Interviewer: A serine sits among hydrophobic neighbours on a strand of our target, a bacterial 2Fe-2S ferredoxin-type domain-containing protein.

The target sequence is: MNLTLRVNGRTIEADVDPEMMLVDVLRDHAGLTGPRVTCGVGLCGTCTVLLDEQPVSACILMAPLAQGKDITTIEGVPEDDRVVACFDRHHAFQCGFCIPGMVLTGRAMVAEGHAGDREQIREGLGGNLCRCGCYLKIIDAIEEAAQ

The starting minibinder, 68 residues long, is: DIEGKIKKFEREANIFKRMAANPEKSAASIEEMEEFFKPMGLTYVQALELNVERYEIIIEALRELLAQ

Structure prediction before any mutation:
């Protein structure tokens, strides 16, 4: 089946099975490797993308359900983005494994007004795992970006 | 943080529940979506509901872990 997706402002086409997960289409057919499959069941957050500016777990979303929506991966976030700049200023990236999902989730929280204090930020990040110990720095970065 | 993960999955499931509640607005073309899911024997709305069920299975498993 030929699937057409809007990803980072561009149209991609892929011949896929109807049950193929969005993360696999993005990685294997579009060459976008920012979204990762670690746990495969949505628990870790490394597959996070934005679907119409809302964070979703691309490893458990059937790719055809994303048609007609705007998909944003970390590759589509400008380097001068305020959240990215704040992550850089606070040194909120060590191993980089969790960062794509954390940045995209942070951008969504800031845009929706759901980053008003540190507890609200912590709750919004609860679905993203951080192995490298940058969690507090990530909270600091999102807090600044929301100001 | 199991409670944070439950909230995450509830939020994501609600996205797809809202899409299923208004399929003419959530799909660019219902006919094309139906064609994609035809080999699985699913309508567009049924495919959305199946995706929601995946979230709900994960949420239930996480709630059982909290109960331990």

How do they meet?

Designer: The binder's first helix crosses that serine, target Ser57, while its second and third helices cover the target from Ile60 to Leu65. Every structure and outcome here is computed rather than measured.

Interviewer: Is phenylalanine 37 to isoleucine, with arginine 54 to isoleucine, an upgrade?

Designer: No, a predicted downgrade. Binder Phe37, on helix 2, rests against target Met62, Pro64 and Leu65, and Arg54, on helix 3, meets the same methionine. The variant has no reliable placement, so its contacts are unknown.

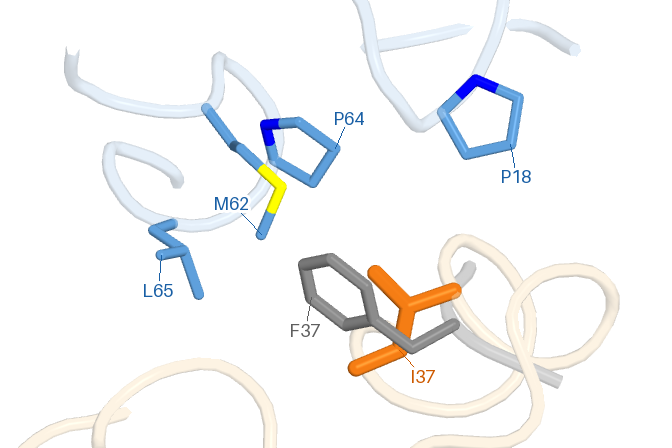
Phenylalanine 37 to isoleucine, old side chain gray and new orange, with target Met62, Pro64 and Leu65 in blue. In every panel, a dashed line is a polar contact in that particular model; the description keeps to bonds found in a majority of the models.

Interviewer: With glycine 4 to asparagine and phenylalanine 9 to valine, does binding drop?

Designer: No, predicted binding holds about steady. On helix 1, the smaller Val9 only grazes target Gly42 and Leu43, but Asn4 reaches target Glu123, and helix 3 gains contacts. These changes may cancel out. The start remains the running best.

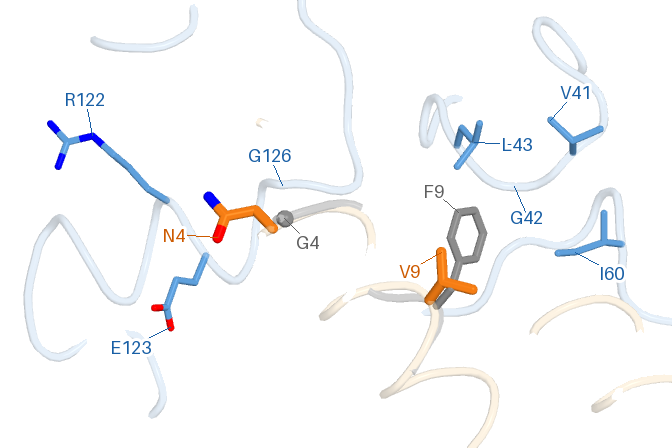
Glycine 4 to asparagine and phenylalanine 9 to valine, near target Gly42, Leu43 and Glu123.

Interviewer: How does glutamate 12 to valine alter recognition?

Designer: Modelled recognition worsens. Glu12, on helix 1, lies against target Val56 and hydrogen-bonds to the backbone and side chain of Ser57. Valine's side chain cannot make those bonds, which may explain why no convincing complex emerges.

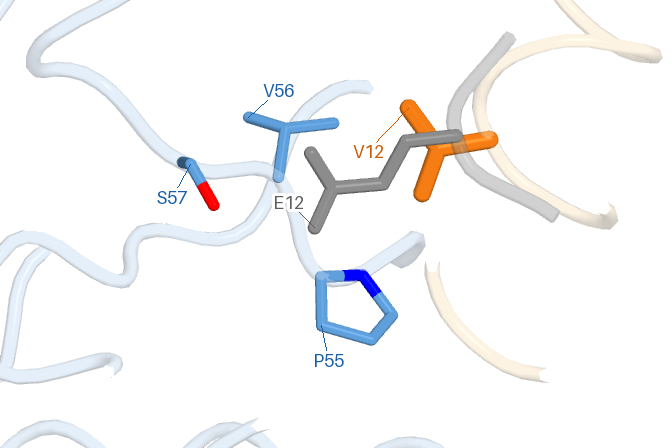
Glutamate 12 to valine, beside target Pro55, Val56 and Ser57.

Interviewer: Does phenylalanine 36 to histidine, with phenylalanine 37 to methionine, leave less affinity than the running best?

Designer: Yes, less is predicted. These helix 2 rings cover the target's N-terminus and the patch around Pro64. The replacements may fit that surface poorly, but their placement is uncertain and neither can be blamed alone.

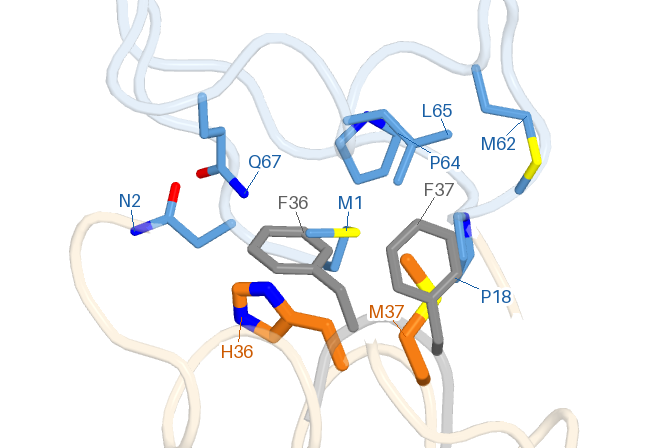
Phenylalanine 36 to histidine and phenylalanine 37 to methionine, near target Met1, Pro64 and Leu65.

Interviewer: Is leucine 48 to tyrosine, with tyrosine 55 to tryptophan, an upgrade?

Designer: No, a computed downgrade. On helix 3, Leu48 touches target Leu65 and Tyr55 touches target Ile60. Larger side chains might crowd the interface, though there is no dependable structure to check.

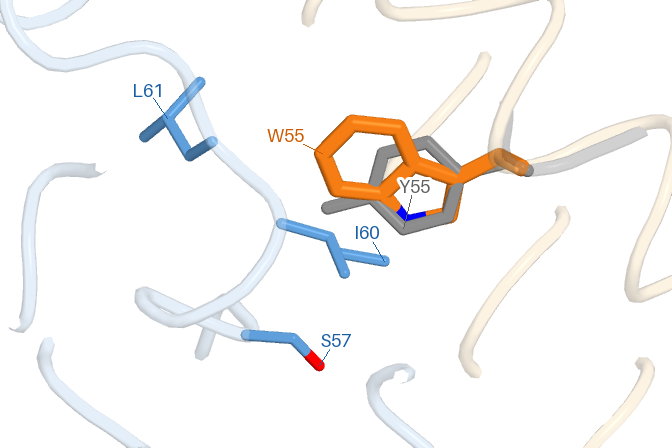
Tyrosine 55 to tryptophan, beside target Ser57, Ile60 and Leu61.

Interviewer: Judge lysine 7 to arginine with glutamate 12 to phenylalanine. Does binding drop?

Designer: Yes, predicted binding drops, and the binder's position becomes unclear. Arginine could in principle keep binder Lys7's salt bridge to target Glu123, whereas phenylalanine cannot keep the bonds to target Ser57. This step doesn't separate the edits.

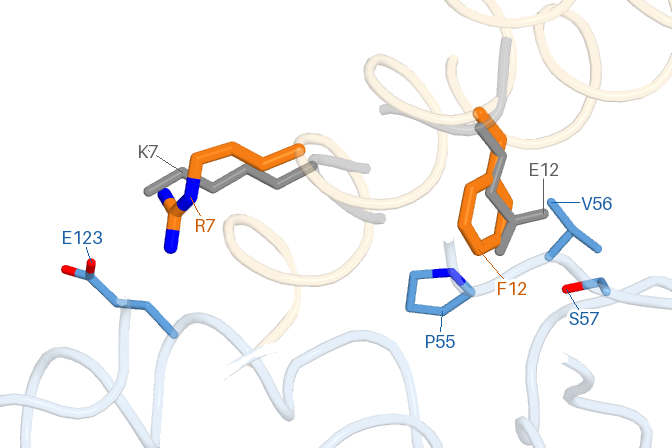
Lysine 7 to arginine and glutamate 12 to phenylalanine, with target Ser57 and Glu123.

Interviewer: What do lysine 8 to methionine and phenylalanine 16 to tryptophan do to recognition?

Designer: It is predicted to worsen. On helix 1, Lys8 hydrogen-bonds to target Gly42 and Ser57, while Phe16 nestles among target Leu51, Val56 and Leu61. Lost bonds or added bulk could be responsible, but the new contacts are unresolved.

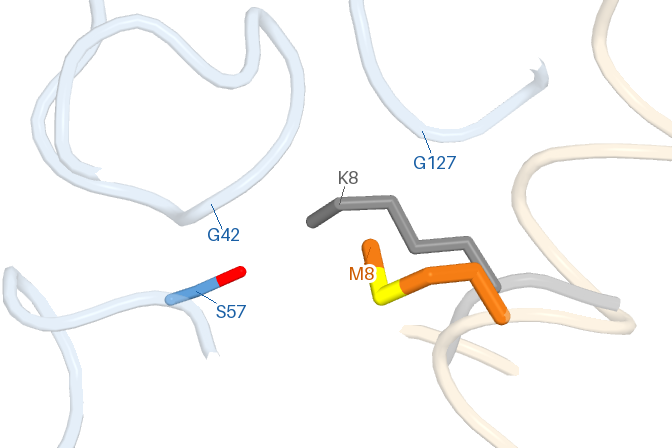
Lysine 8 to methionine, near target Gly42, Ser57 and Gly127.

Interviewer: Does the asparagine 51 to glutamine variant retain less affinity?

Designer: No, it is predicted to hold far more. Asn51, on helix 3, hydrogen-bonds to the backbone of target Met62. Glutamine keeps that bond and the packing against target Leu61 and Leu65, and its extra methylene apparently lets it bond to Ile60's backbone too. Binder Lys8 also gains a bond to target Gly127, and binder Leu50 meets target Met62. This becomes the running best.

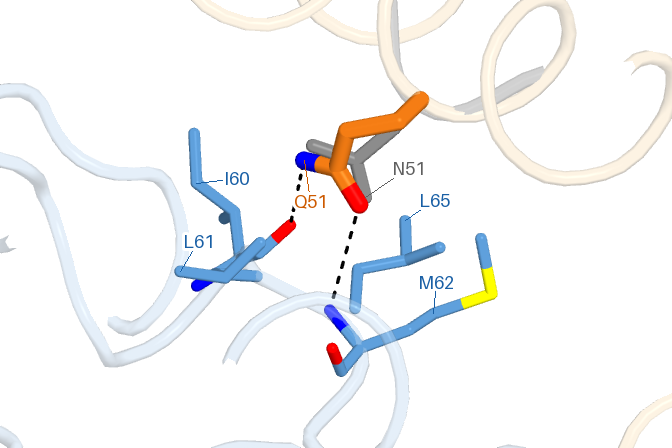
Asparagine 51 to glutamine, with target Ile60, Leu61, Met62 and Leu65.

Interviewer: Is lysine 8 to arginine, with leucine 48 to glutamine, an upgrade on that?

Designer: No, a large predicted downgrade, with no trustworthy placement. Arginine may fit poorly where binder Lys8 bonds to the backbone of target Gly42 and Gly127, or polar glutamine may suit target Leu65 less well than leucine does.

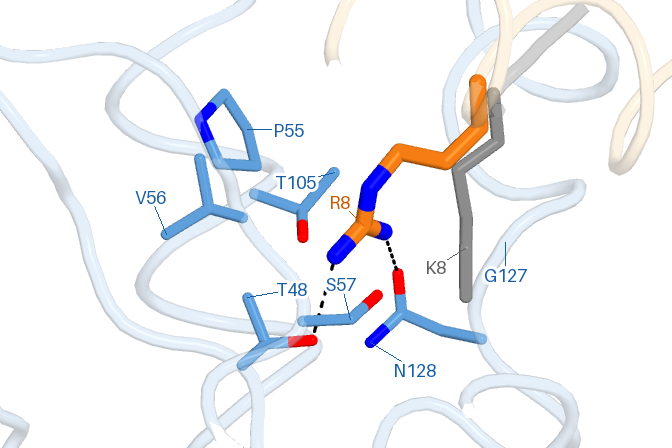
Lysine 8 to arginine, near target Ser57, Gly127 and Asn128.

Interviewer: With lysine 5 to glycine and leucine 48 to serine, does binding drop?

Designer: Yes, modelled binding drops. Gly5, on helix 1, lacks lysine's hydrogen bond to target Leu43. Binder Ser48 scarcely reaches target Leu65, and binder Tyr44 loses that leucine too. Thinner packing may outweigh the contacts gained elsewhere.

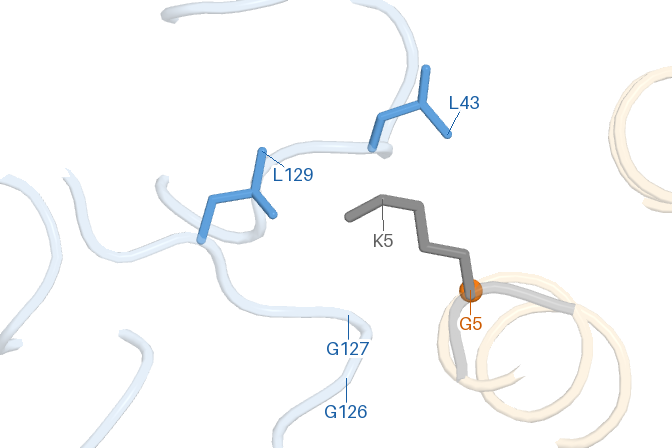
Lysine 5 to glycine, near target Leu43, Gly126 and Gly127.

Interviewer: How does glutamate 12 to threonine alter recognition?

Designer: Predicted recognition worsens sharply, leaving no clear binding arrangement. Threonine can hydrogen-bond, but it is uncharged and probably too short to reach target Ser57 as glutamate does.

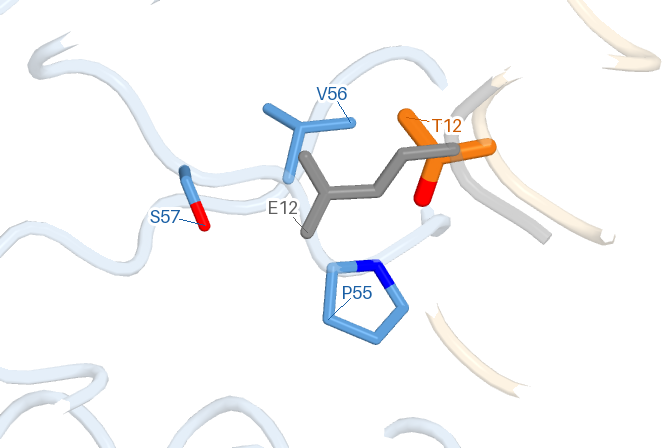
Glutamate 12 to threonine, beside target Pro55, Val56 and Ser57.

Interviewer: Does glutamate 35 to isoleucine, with glutamine 51 to leucine, leave less affinity?

Designer: Yes, far less is expected. Position 35, on helix 2, only brushes target Met1 either way. Binder Leu51 still touches target Leu61 but loses Leu65 and the backbone bonds to Ile60 and Met62, a plausible cause that this pair doesn't isolate.

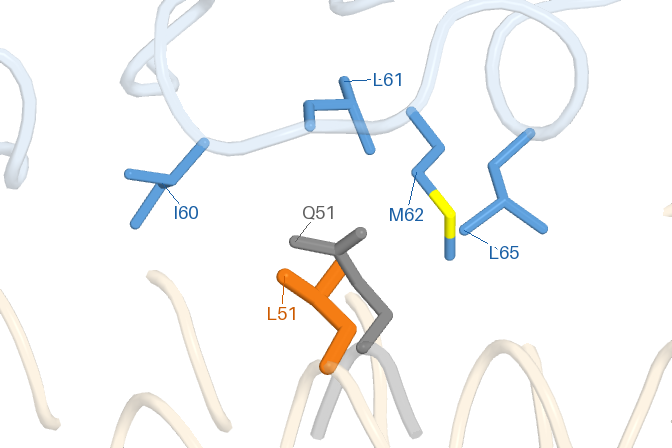
Glutamine 51 to leucine, with target Ile60, Leu61 and Met62.

Interviewer: Is phenylalanine 36 to leucine, with arginine 54 to valine, an upgrade?

Designer: Yes, a predicted upgrade. Binder Leu36 covers less than the ring but keeps target Met1 and Pro64. Binder Val54 settles against target Ile60, which arginine hardly reaches, and binder Phe9 joins it. Better burial of that isoleucine may help, though neither edit is tested alone. Both carry forward.

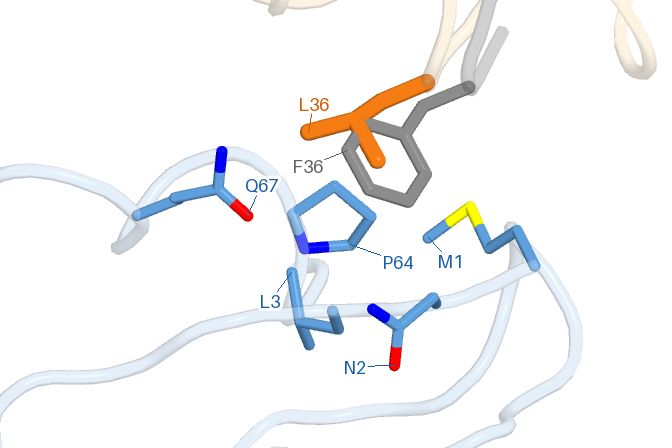
Phenylalanine 36 to leucine, near target Met1, Pro64 and Gln67.

Interviewer: Judge glutamate 12 to lysine. Does binding drop?

Designer: Yes, computed binding drops steeply, and no credible complex forms. Glutamate accepts hydrogen bonds from target Ser57, whereas lysine's positive tip can only donate them, a likely mismatch.

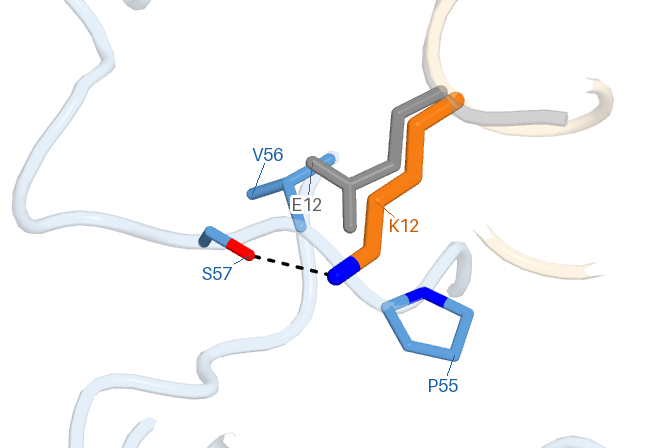
Glutamate 12 to lysine, beside target Pro55, Val56 and Ser57.

Interviewer: How do lysine 5 to glutamate and methionine 19 to tryptophan alter recognition?

Designer: Modelled recognition improves. Binder Glu5 trades a backbone hydrogen bond to target Leu43 for packing against Leu43 and Gly127. Further along helix 1, Trp19 keeps methionine's contact with target Lys69, and its broad ring also reaches target Leu51. Either edit could contribute, and both join the running best.

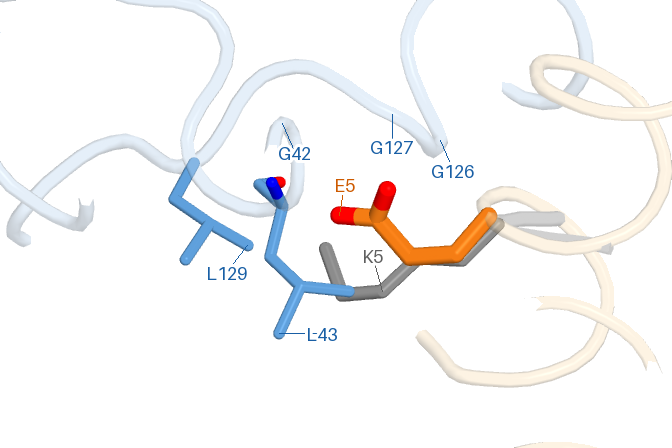
Lysine 5 to glutamate, near target Leu43 and Gly127.

Interviewer: Does the glutamine 51 to isoleucine variant retain less affinity?

Designer: Yes, far less is predicted. Like leucine, isoleucine touches target Leu61 but cannot bond to the backbone of Ile60 and Met62. Coming alone, this edit suggests that the position needs its amide despite the hydrophobic surroundings.

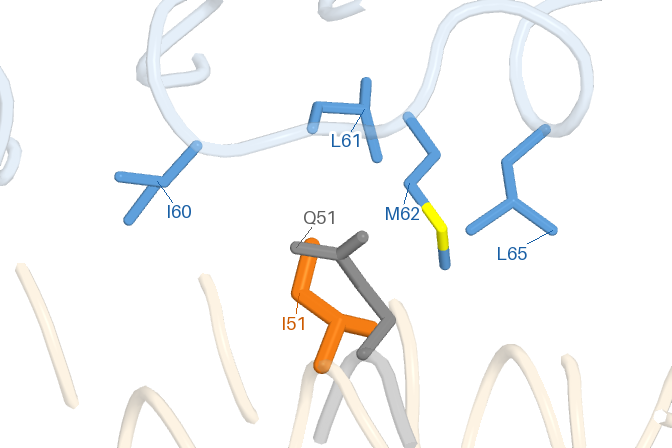
Glutamine 51 to isoleucine, with target Ile60, Leu61 and Met62.

Interviewer: Which design comes out best overall?

Designer: The one carrying lysine 5 to glutamate, methionine 19 to tryptophan, phenylalanine 36 to leucine, asparagine 51 to glutamine and arginine 54 to valine. It has a confidently modelled interface and is predicted to bind far better than the start.

Its sequence is: DIEGEIKKFEREANIFKRWAANPEKSAASIEEMEELFKPMGLTYVQALELQVEVYEIIIEALRELLAQ

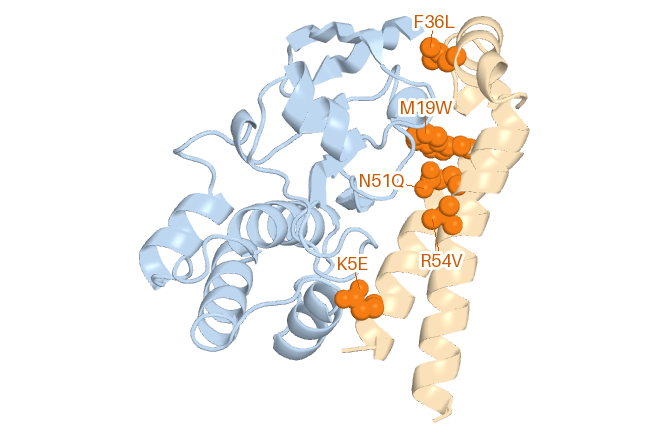
The final complex, target pale blue and binder pale orange, with side chains that differ from the start as orange spheres.

Interviewer: What does this target want from a binder?

Designer: The predictions favor well-placed polar anchors surrounded by hydrophobic packing. The clearest anchors are binder Glu12, bonding to target Ser57, and binder Gln51, bonding to the backbone of target Ile60 and Met62. Avoid hydrophobic replacements at either, and threonine or lysine at 12.

The other preferences come from paired edits and are less certain. They favor binder Lys8 for backbone hydrogen bonds, Phe16 and Trp19 against target Leu51, binder Phe37 and Leu48 over target Leu65, binder Leu36 by target Pro64, and binder Val54 against target Ile60. Fit seems to matter more than bulk, since both enlarged and trimmed side chains appear among the predicted gains and losses.